The target was an M67 family metallopeptidase from a Candidatus Bathyarchaeota archaeon.

Target sequence: MQRFKRETTLSIEIRRKDLEKIIRHSNETYPAESCGILLGRRDGEVKKIQMVCPTRNMLNSKDAYEIDPKEQLEVYMMADELSMEVLGYYHSHPDWPAQPSNTDRAKANQPGCSYIIHSNLTGETRSYVWEGRDFKPETLKIADD

Starting minibinder: MSEEEEEEEERLKKKFKNYAQVLVRIYKYYDDYAEYLPKYLRRLKNGKEAELFFKEFRKALKR

This is the structural model for those sequences.
């Protein structure tokens, strides 16, 4: 027991078609950052994304995002109606790697939520969890449709 | 109050805080809170939820 390390497996699962929806949205908003909301359910320690909800970026900016609060309210209400959890959020980095920026760290305020970042520059998509003071990498599992 | 009731109340408080902050942002960006606040209020299940929501809403309005 005492020698046994307890590792928290941080993973979030996304269907291929939903990942493609994030990527497509990020291409459509380029050179501005895309953003949106991830809805789904937990199955044990795995977060399972069941709906990707693209939202308008109020800042229309290449290096920052702010989700349209009208759309955010509508998604929150839909999540309640469907008995889904807001698992987290996504955004894109038009010209930067898929890693949290200092701006992302300054704005994060929901511990336990996932933040999926897609880079238009590298083509990579990665996931992170905000743990209150910094982001921790989270395994992004791609599931069949 | 049971442990389960305390967990549910904390979950509702967090949820209403999130909704309240979003509604304040709608007001800030759109100056159109009069439409969206009543739309959300109709979804509250009872007077207890309304009390919890308005407590959080007043906090969010303080800036």
């Amino acid at each position: 027991m005492q020698r046994f390390k307890r590792e928290t497996t941080l993973s979030i699962e996304i269907r291929r078609k939903d990942l493609e929806k994030i990527i497509r949205h990020s291409n459509e908003t380029y050179p501005a950052e895309s953003c949106g909301i991830l809805l789904g359910r937990r199955d044990g320690e795995v977060k399972k994304i069941q709906m990707v909800c693209p939202t308008r970026n109020m800042l229309n900016s290449k290096d920052a995002y702010e989700i349209d609060p009208k759309e955010q309210l509508e998604v929150y209400m839909m999540a309640d109606e469907l008995s889904m959890e807001v698992l987290g959020y996504y955004h894109s980095h038009p010209d930067w790697p898929a890693q949290p920026s200092n701006t992302d760290r300054a704005k994060a305020n929901q511990p336990g939520c996932s933040y999926i970042i897609h880079s238009n520059l590298t083509g990579e998509t990665r996931s992170y969890v905000w743990e209150g003071r910094d982001f921790k990498p989270e395994t992004l599992k791609i599931a069949d449709d | 109050m049971s442990e389960e009731e305390e967990e549910e109340e904390e979950r509702l408080k967090k949820k209403f805080k999130n909704y309240a902050q979003v509604l304040v942002r709608i007001y800030k960006y759109y100056d159109d809170y009069a439409e969206y606040l009543p739309k959300y209020l109709r979804r509250l299940k009872n007077g207890k939820e309304a009390e919890l929501f308005f407590k959080e809403f007043r906090k969010a309005l303080k800036r």

All structures and binding effects described here were computed, and however plausible, none was measured.

The first trial made the swap Arg25→Trp in the binder's first helix. The arginine had formed a salt bridge with target Glu66, hydrogen-bonded to Gln72 and the Ile67 backbone, and rested against Pro69. The variant was predicted to bind much more weakly than the parent sequence (the best design so far, here the starting one). The binder shifted and tryptophan kept only the Pro69 contact, probably because a neutral ring could not reproduce arginine's polar network.

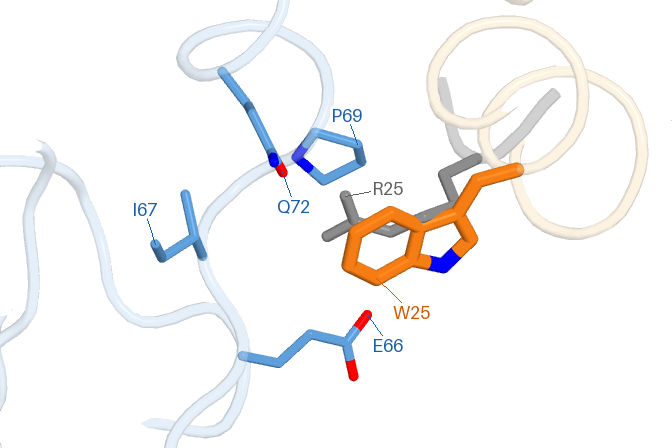
Arg25→Trp beside target Glu66, Ile67, Pro69 and Gln72, with the old side chain gray, the new one orange and target residues blue. Only one of the repeated predictions is pictured each time, with dashes for its possible hydrogen bonds; the text follows the consensus of the predictions, so the two can differ.

Trial 2 combined Lys15→Arg + Tyr29→Leu in the same helix. Lys15 had grazed target Asp80, while Tyr29 had lain against target Met58, Glu66 and Pro69 and hydrogen-bonded to Glu66. Predicted binding was weaker. Arg15 formed a salt bridge with Asp80, but Leu29 reached only Pro69, so the loss of tyrosine's ring and hydroxyl may have outweighed the gain.

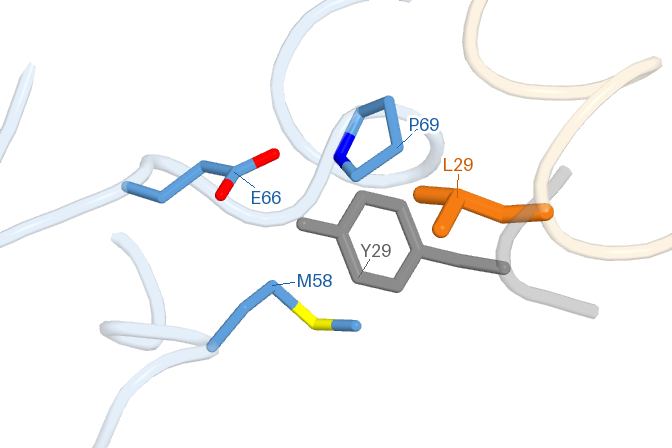
Tyr29→Leu with target Met58, Glu66 and Pro69.

Trial 3 tested Arg25→Ile + Tyr29→Phe + Tyr30→Lys. Arg25 and Tyr29 had both engaged target Glu66, and Tyr30, in the loop after the first helix, had hydrogen-bonded to target Arg56 and Asp68 and contacted Met58, Pro69 and Lys70. This design was predicted to bind far more weakly. It could not be placed reliably on the target, so its contacts were unknown, although removing neighboring hydrogen-bonding groups together was a plausible cause.

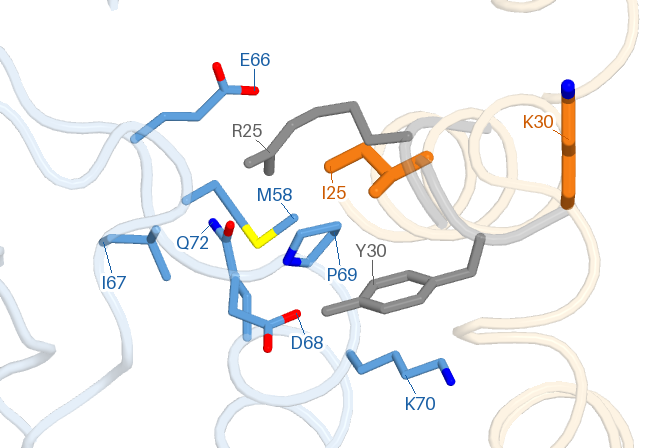
Arg25→Ile and Tyr30→Lys, laid onto the parent's pose, with target Met58, Glu66 to Lys70, and Gln72.

Tyr19→His + Val22→His + Tyr36→Asp followed in trial 4. Tyr19 had covered target Leu73, Tyr76 and Met77, hydrogen-bonding to Asp80 and the backbone of the latter two. Val22 had touched target Pro69, Gln72, Leu73 and Tyr76, and Tyr36, in the second helix, target Lys70 and Leu73. Much weaker binding was predicted, and the binder's position was again uncertain. The more polar side chains probably suited the hydrophobic face around Leu73 poorly.

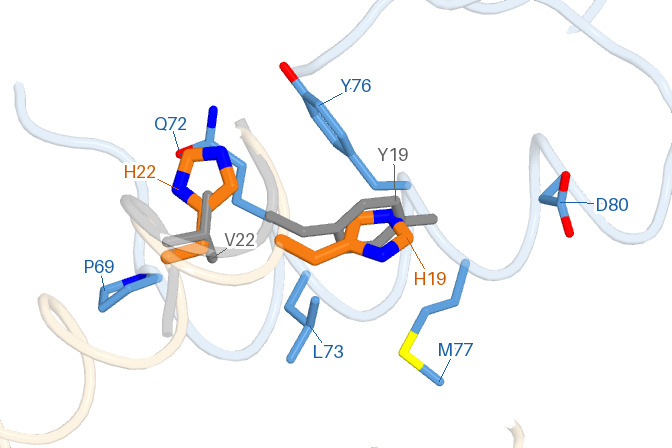
Val22→His and Tyr19→His with target Pro69, Gln72, Leu73, Tyr76, Met77 and Asp80.

Trial 5 paired Tyr19→Trp + Tyr29→Lys, replacing the tyrosines that lay on the target's Leu73–Met77 face and its Met58–Glu66 patch, respectively. The pair was predicted to bind much more weakly. Trp19 touched target Tyr76 and Asp80 without tyrosine's hydrogen bonds, and Lys29 touched only Met58. Binder Tyr30 also lost its hold on target Arg56, Met58 and Asp68, so both ends of the interface appeared to have loosened.

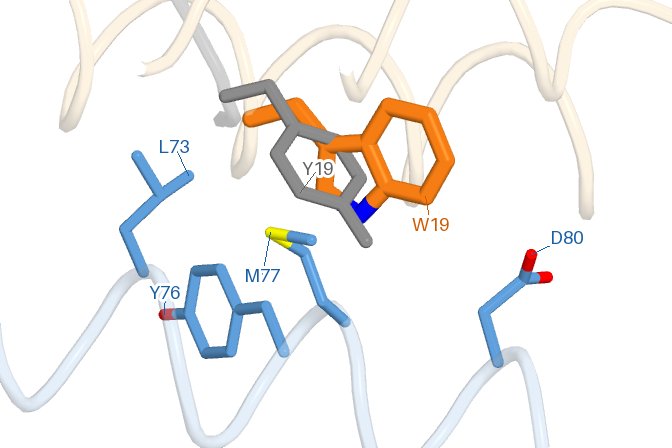
Tyr19→Trp with target Leu73, Tyr76, Met77 and Asp80.

Trial 6 made Tyr29→Lys alone, removing the ring that met target Met58, Glu66 and Pro69. Predicted binding weakened, though less than in trial 5. Lysine only brushed Met58 and formed no salt bridge with Glu66, and binder Tyr30 again lost its hydrogen bonds. The Tyr29 ring may therefore have steadied its neighbor as well as gripping the target.

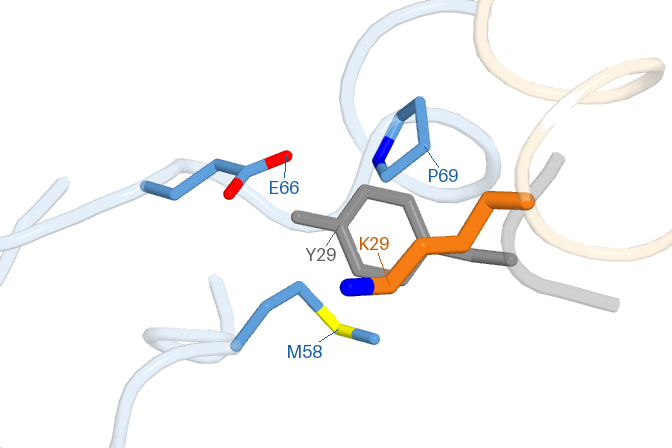
Tyr29→Lys with target Met58, Glu66 and Pro69.

In trial 7, Tyr27→Lys changed a first-helix residue that had no persistent contact with the target. The variant was predicted to bind more tightly and became the parent sequence. Lysine made no lasting contact either, so the interface did not explain the gain.

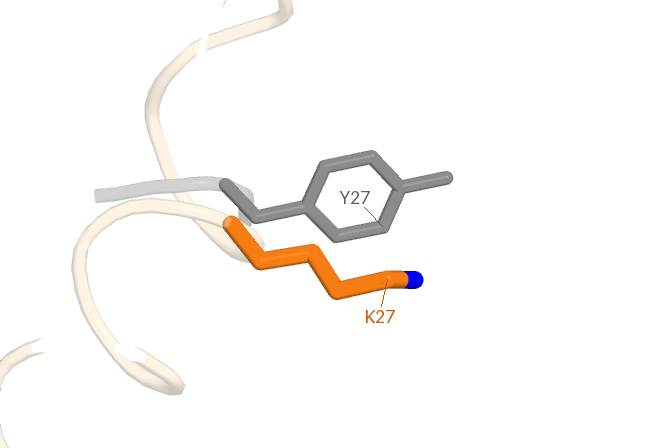
Tyr27→Lys, with no target residue near enough to be drawn.

Trial 8 introduced Asn18→Leu + Tyr19→Trp + Tyr40→Val. Asn18 had hydrogen-bonded to target Gln110, Tyr19 had spanned target Leu73, Tyr76, Met77 and Asp80, and Tyr40, in the second helix, had skimmed Met77. Tighter binding was predicted, and all three swaps were carried forward. Leu18 settled against Tyr76 and Gln110, Trp19 against Tyr76 and Asp80, and Val40 against Leu73. New hydrophobic packing may have repaid the lost hydrogen bonds. No single swap could be credited, and Trp19 had also appeared in the unfavorable trial 5.

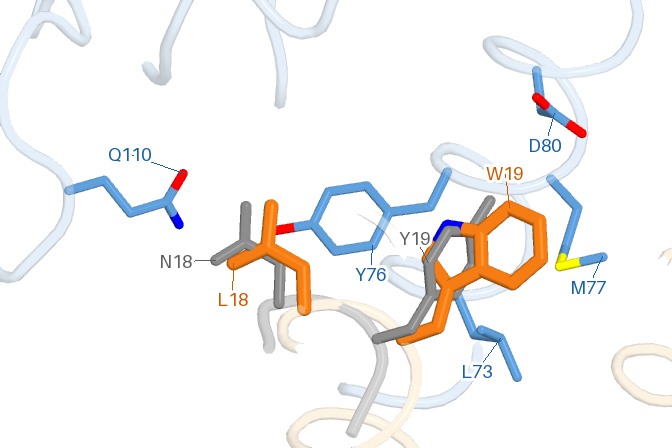
Tyr19→Trp and Asn18→Leu with target Leu73, Tyr76, Met77, Asp80 and Gln110.

Trial 9 made Gln21→Glu + Val22→Ala. Gln21 had no stable target contact, whereas Val22 had sat among target Pro69, Gln72, Leu73 and Tyr76. The result was predicted to bind more tightly and became the new parent sequence. Glu21 stayed free, and Ala22 touched only Leu73 and Tyr76. However, binder Leu18, Trp19 and Arg25 gained packing against target Val86, Leu73 and Glu66, respectively. The smaller side chain may have let the helix seat better, although its effect was not isolated.

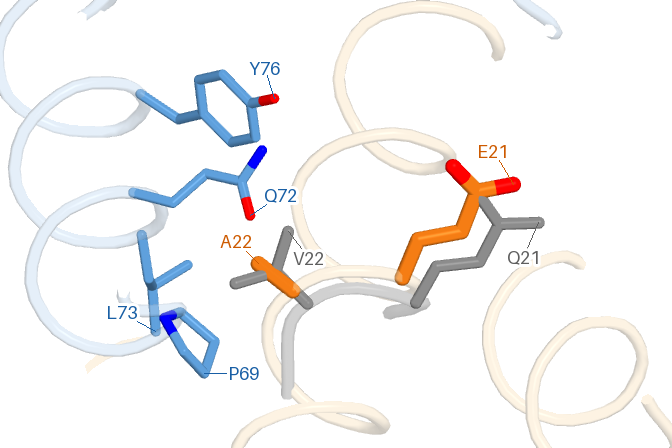
Val22→Ala and Gln21→Glu with target Pro69, Gln72, Leu73 and Tyr76.

Trial 10 examined Trp19→Val + Tyr36→Trp + Lys39→Val. Trp19 had covered target Leu73, Tyr76, Met77 and Asp80, Tyr36 had rested on target Lys70 and Leu73, and Lys39 had only skirted Met77. Predicted binding was far weaker. Trp36 added contacts with target Glu74 and Met77, and Val39 met Met77, but Val19 reached only Leu73 and Tyr76. Extra contact from the second helix apparently could not replace a large ring at position 19.

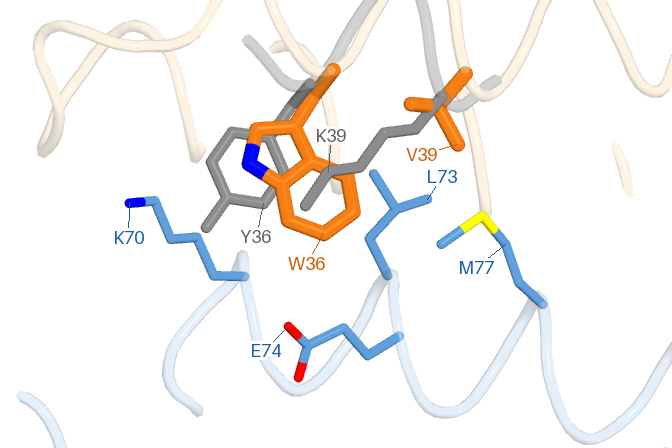
Tyr36→Trp and Lys39→Val with target Lys70, Leu73, Glu74 and Met77.

Next, trial 11 combined Lys15→Ala + Leu18→Thr + Tyr29→Glu. In the parent sequence, Lys15 had formed a salt bridge with target Asp80, Leu18 had touched target Tyr76 and Val86, and Tyr29 had engaged target Met58 and Glu66. The variant was predicted to bind much more weakly. Ala15 lost Asp80, though binder Arg11 took up a salt bridge there, and Thr18 kept only Tyr76. Glu29 sat near the like-charged Glu66, probably adding repulsion to the lost packing.

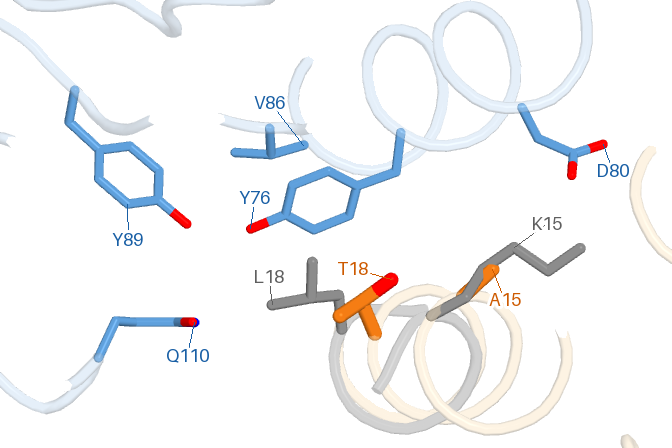
Leu18→Thr and Lys15→Ala with target Tyr76, Asp80, Val86, Tyr89 and Gln110.

Trial 12 tested Trp19→Met + Val40→Trp. Both old residues had touched target Leu73, and Trp19 also Tyr76, Met77 and Asp80. These swaps sharply weakened predicted binding. Met19 retained just Tyr76 and Met77, and Trp40 found no lasting contact. Both positions thus let go of Leu73, suggesting that hydrophobic side chains also needed the right shape.

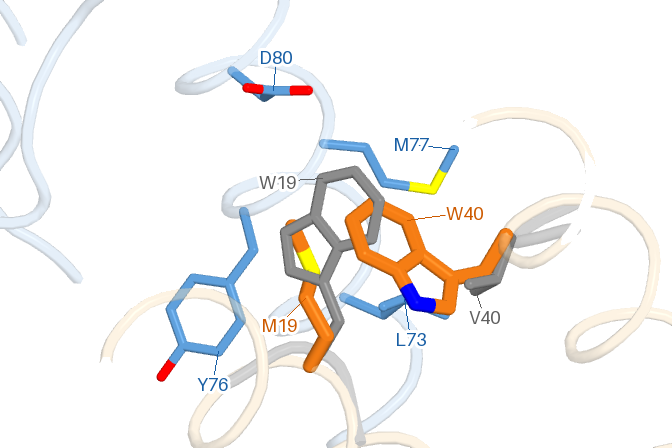
Trp19→Met and Val40→Trp with target Leu73, Tyr76, Met77 and Asp80.

Trial 13 made Tyr30→Trp + Arg43→Leu. Tyr30 had hydrogen-bonded to target Arg56 and Asp68 while touching Met58, Pro69 and Lys70. Arg43, in the second helix, had contacted target Met77, hydrogen-bonded to its backbone and formed a salt bridge with Glu81. Far weaker binding was predicted. Trp30 made no steady contact, binder Tyr29 lost its hydrogen bond to target Glu66, and Leu43 kept only packing on Met77. The bulkier ring, lacking a hydroxyl, probably did not fit tyrosine's site.

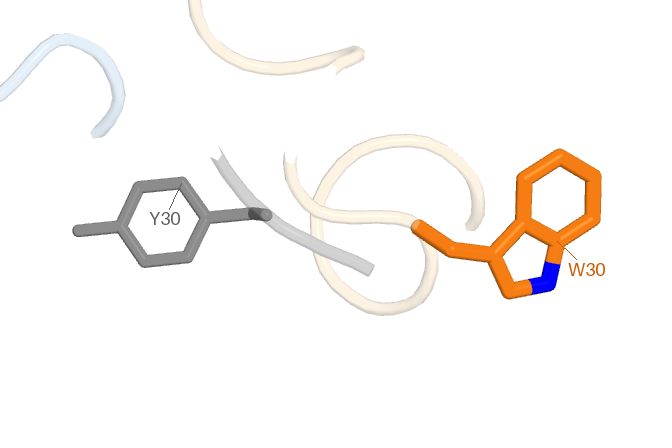
Tyr30→Trp, with the old binder laid onto the new pose and no target residue near enough to be drawn.

In trial 14, Ile26→His + Arg43→Met replaced the isoleucine lying on target Pro69, Lys70 and Leu73 and the arginine engaging target Met77 and Glu81. Predicted binding was essentially unchanged, and the parent sequence was retained. His26 kept the same partners, while Met43 touched Met77 and Asp80. A new salt bridge between binder Glu35 and target Lys70 may have helped offset the losses. Arg43 appeared replaceable, pointing to Trp30 as the likelier problem in trial 13.

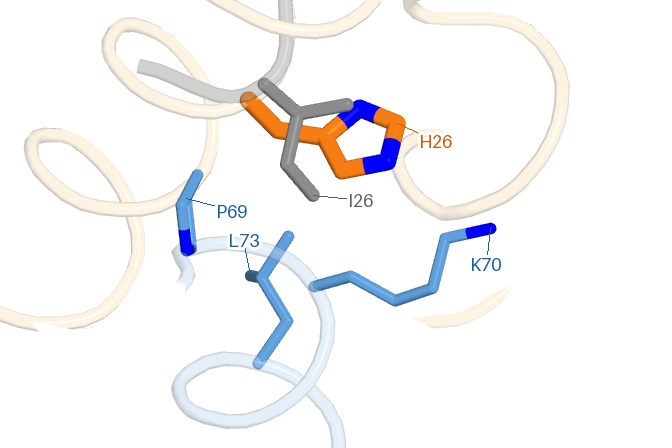
Ile26→His with target Pro69, Lys70 and Leu73.

Trial 15 introduced Leu18→Gln + Ala22→Lys + Arg25→Gln. Leu18 had touched target Tyr76 and Val86, Ala22 target Leu73 and Tyr76, and Arg25 target Glu66, Ile67, Pro69 and Gln72. The design was predicted to bind more weakly. Gln18 traded Val86 for a hydrogen bond to target Gln110, and Lys22 added Pro69 and a hydrogen bond to Gln72. Gln25, however, kept only Pro69, and binder Tyr29 lost target Met58 and Glu66. Disruption around Glu66 probably outweighed the new bonds.

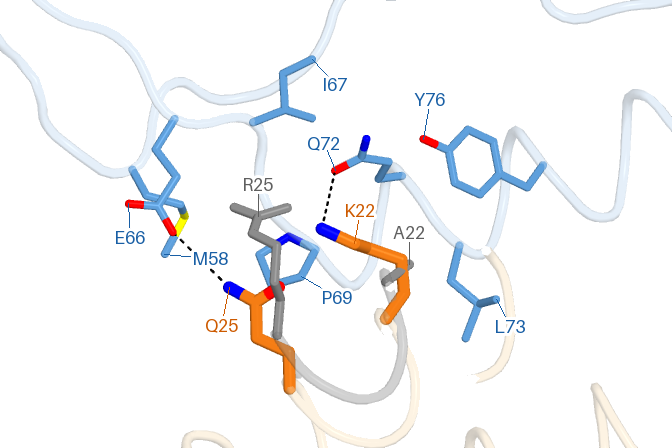
Ala22→Lys and Arg25→Gln with target Met58, Glu66, Ile67, Pro69, Gln72, Leu73 and Tyr76.

Trial 16 combined Leu18→Val + Ile26→Val + Tyr30→Asn. Leu18 had reached target Tyr76 and Val86, Ile26 target Pro69, Lys70 and Leu73, and Tyr30 the target patch including Arg56 and Asp68. Weaker binding was predicted. Val18 lost Val86, Val26 lost Leu73, and Asn30 merely grazed Lys70, so the smaller side chains probably lacked the necessary reach.

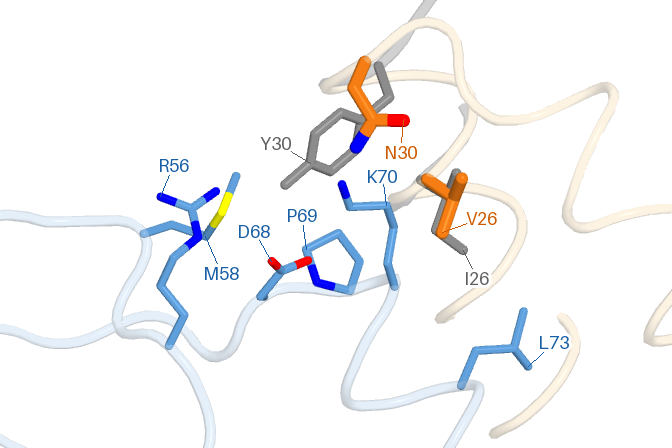
Tyr30→Asn and Ile26→Val with target Arg56, Met58, Asp68, Pro69, Lys70 and Leu73.

The best design was therefore that of trial 9, carrying Asn18→Leu + Tyr19→Trp + Gln21→Glu + Val22→Ala + Tyr27→Lys + Tyr40→Val. It was predicted to bind much more tightly than the starting design, through a confidently modelled interface.

Final sequence: MSEEEEEEEERLKKKFKLWAEALVRIKKYYDDYAEYLPKVLRRLKNGKEAELFFKEFRKALKR

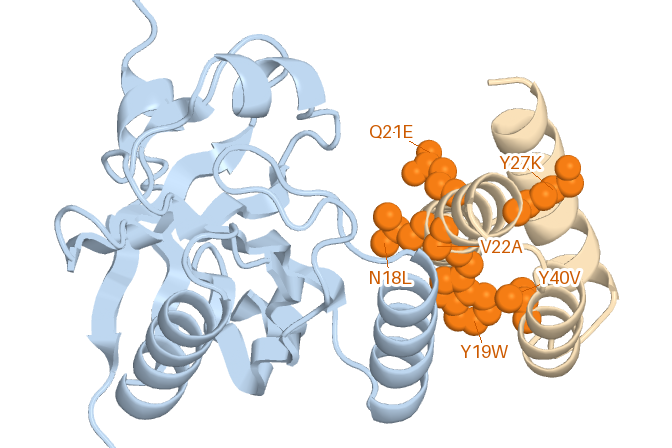
The final complex, with the target pale blue, the binder pale orange and side chains differing from the start as orange spheres.

Overall, the predictions favored close hydrophobic packing on the target's Leu73–Tyr76–Met77 face. The best binder supplied this with leucine at position 18, a large aromatic ring at 19, a small side chain at 22, and Leu23, Ile26, Tyr36 and Val40, although most of these preferences were not tested singly. At the neighboring target loops, the predictions favored binder Arg25 and Tyr29 against Glu66, and binder Tyr30 against Arg56 and Asp68. Every variant that replaced one of these three was predicted to bind more weakly.

Binder Lys15, Asp32 and Arg43 added salt bridges to target Asp80, Lys70 and Glu81, but methionine at 43 was tolerated together with histidine at 26. The predictions disfavored designs that placed an acid beside target Glu66, gave up the ring at binder position 19, put tryptophan at 25, 30 or 40, or set several polar side chains against the hydrophobic face.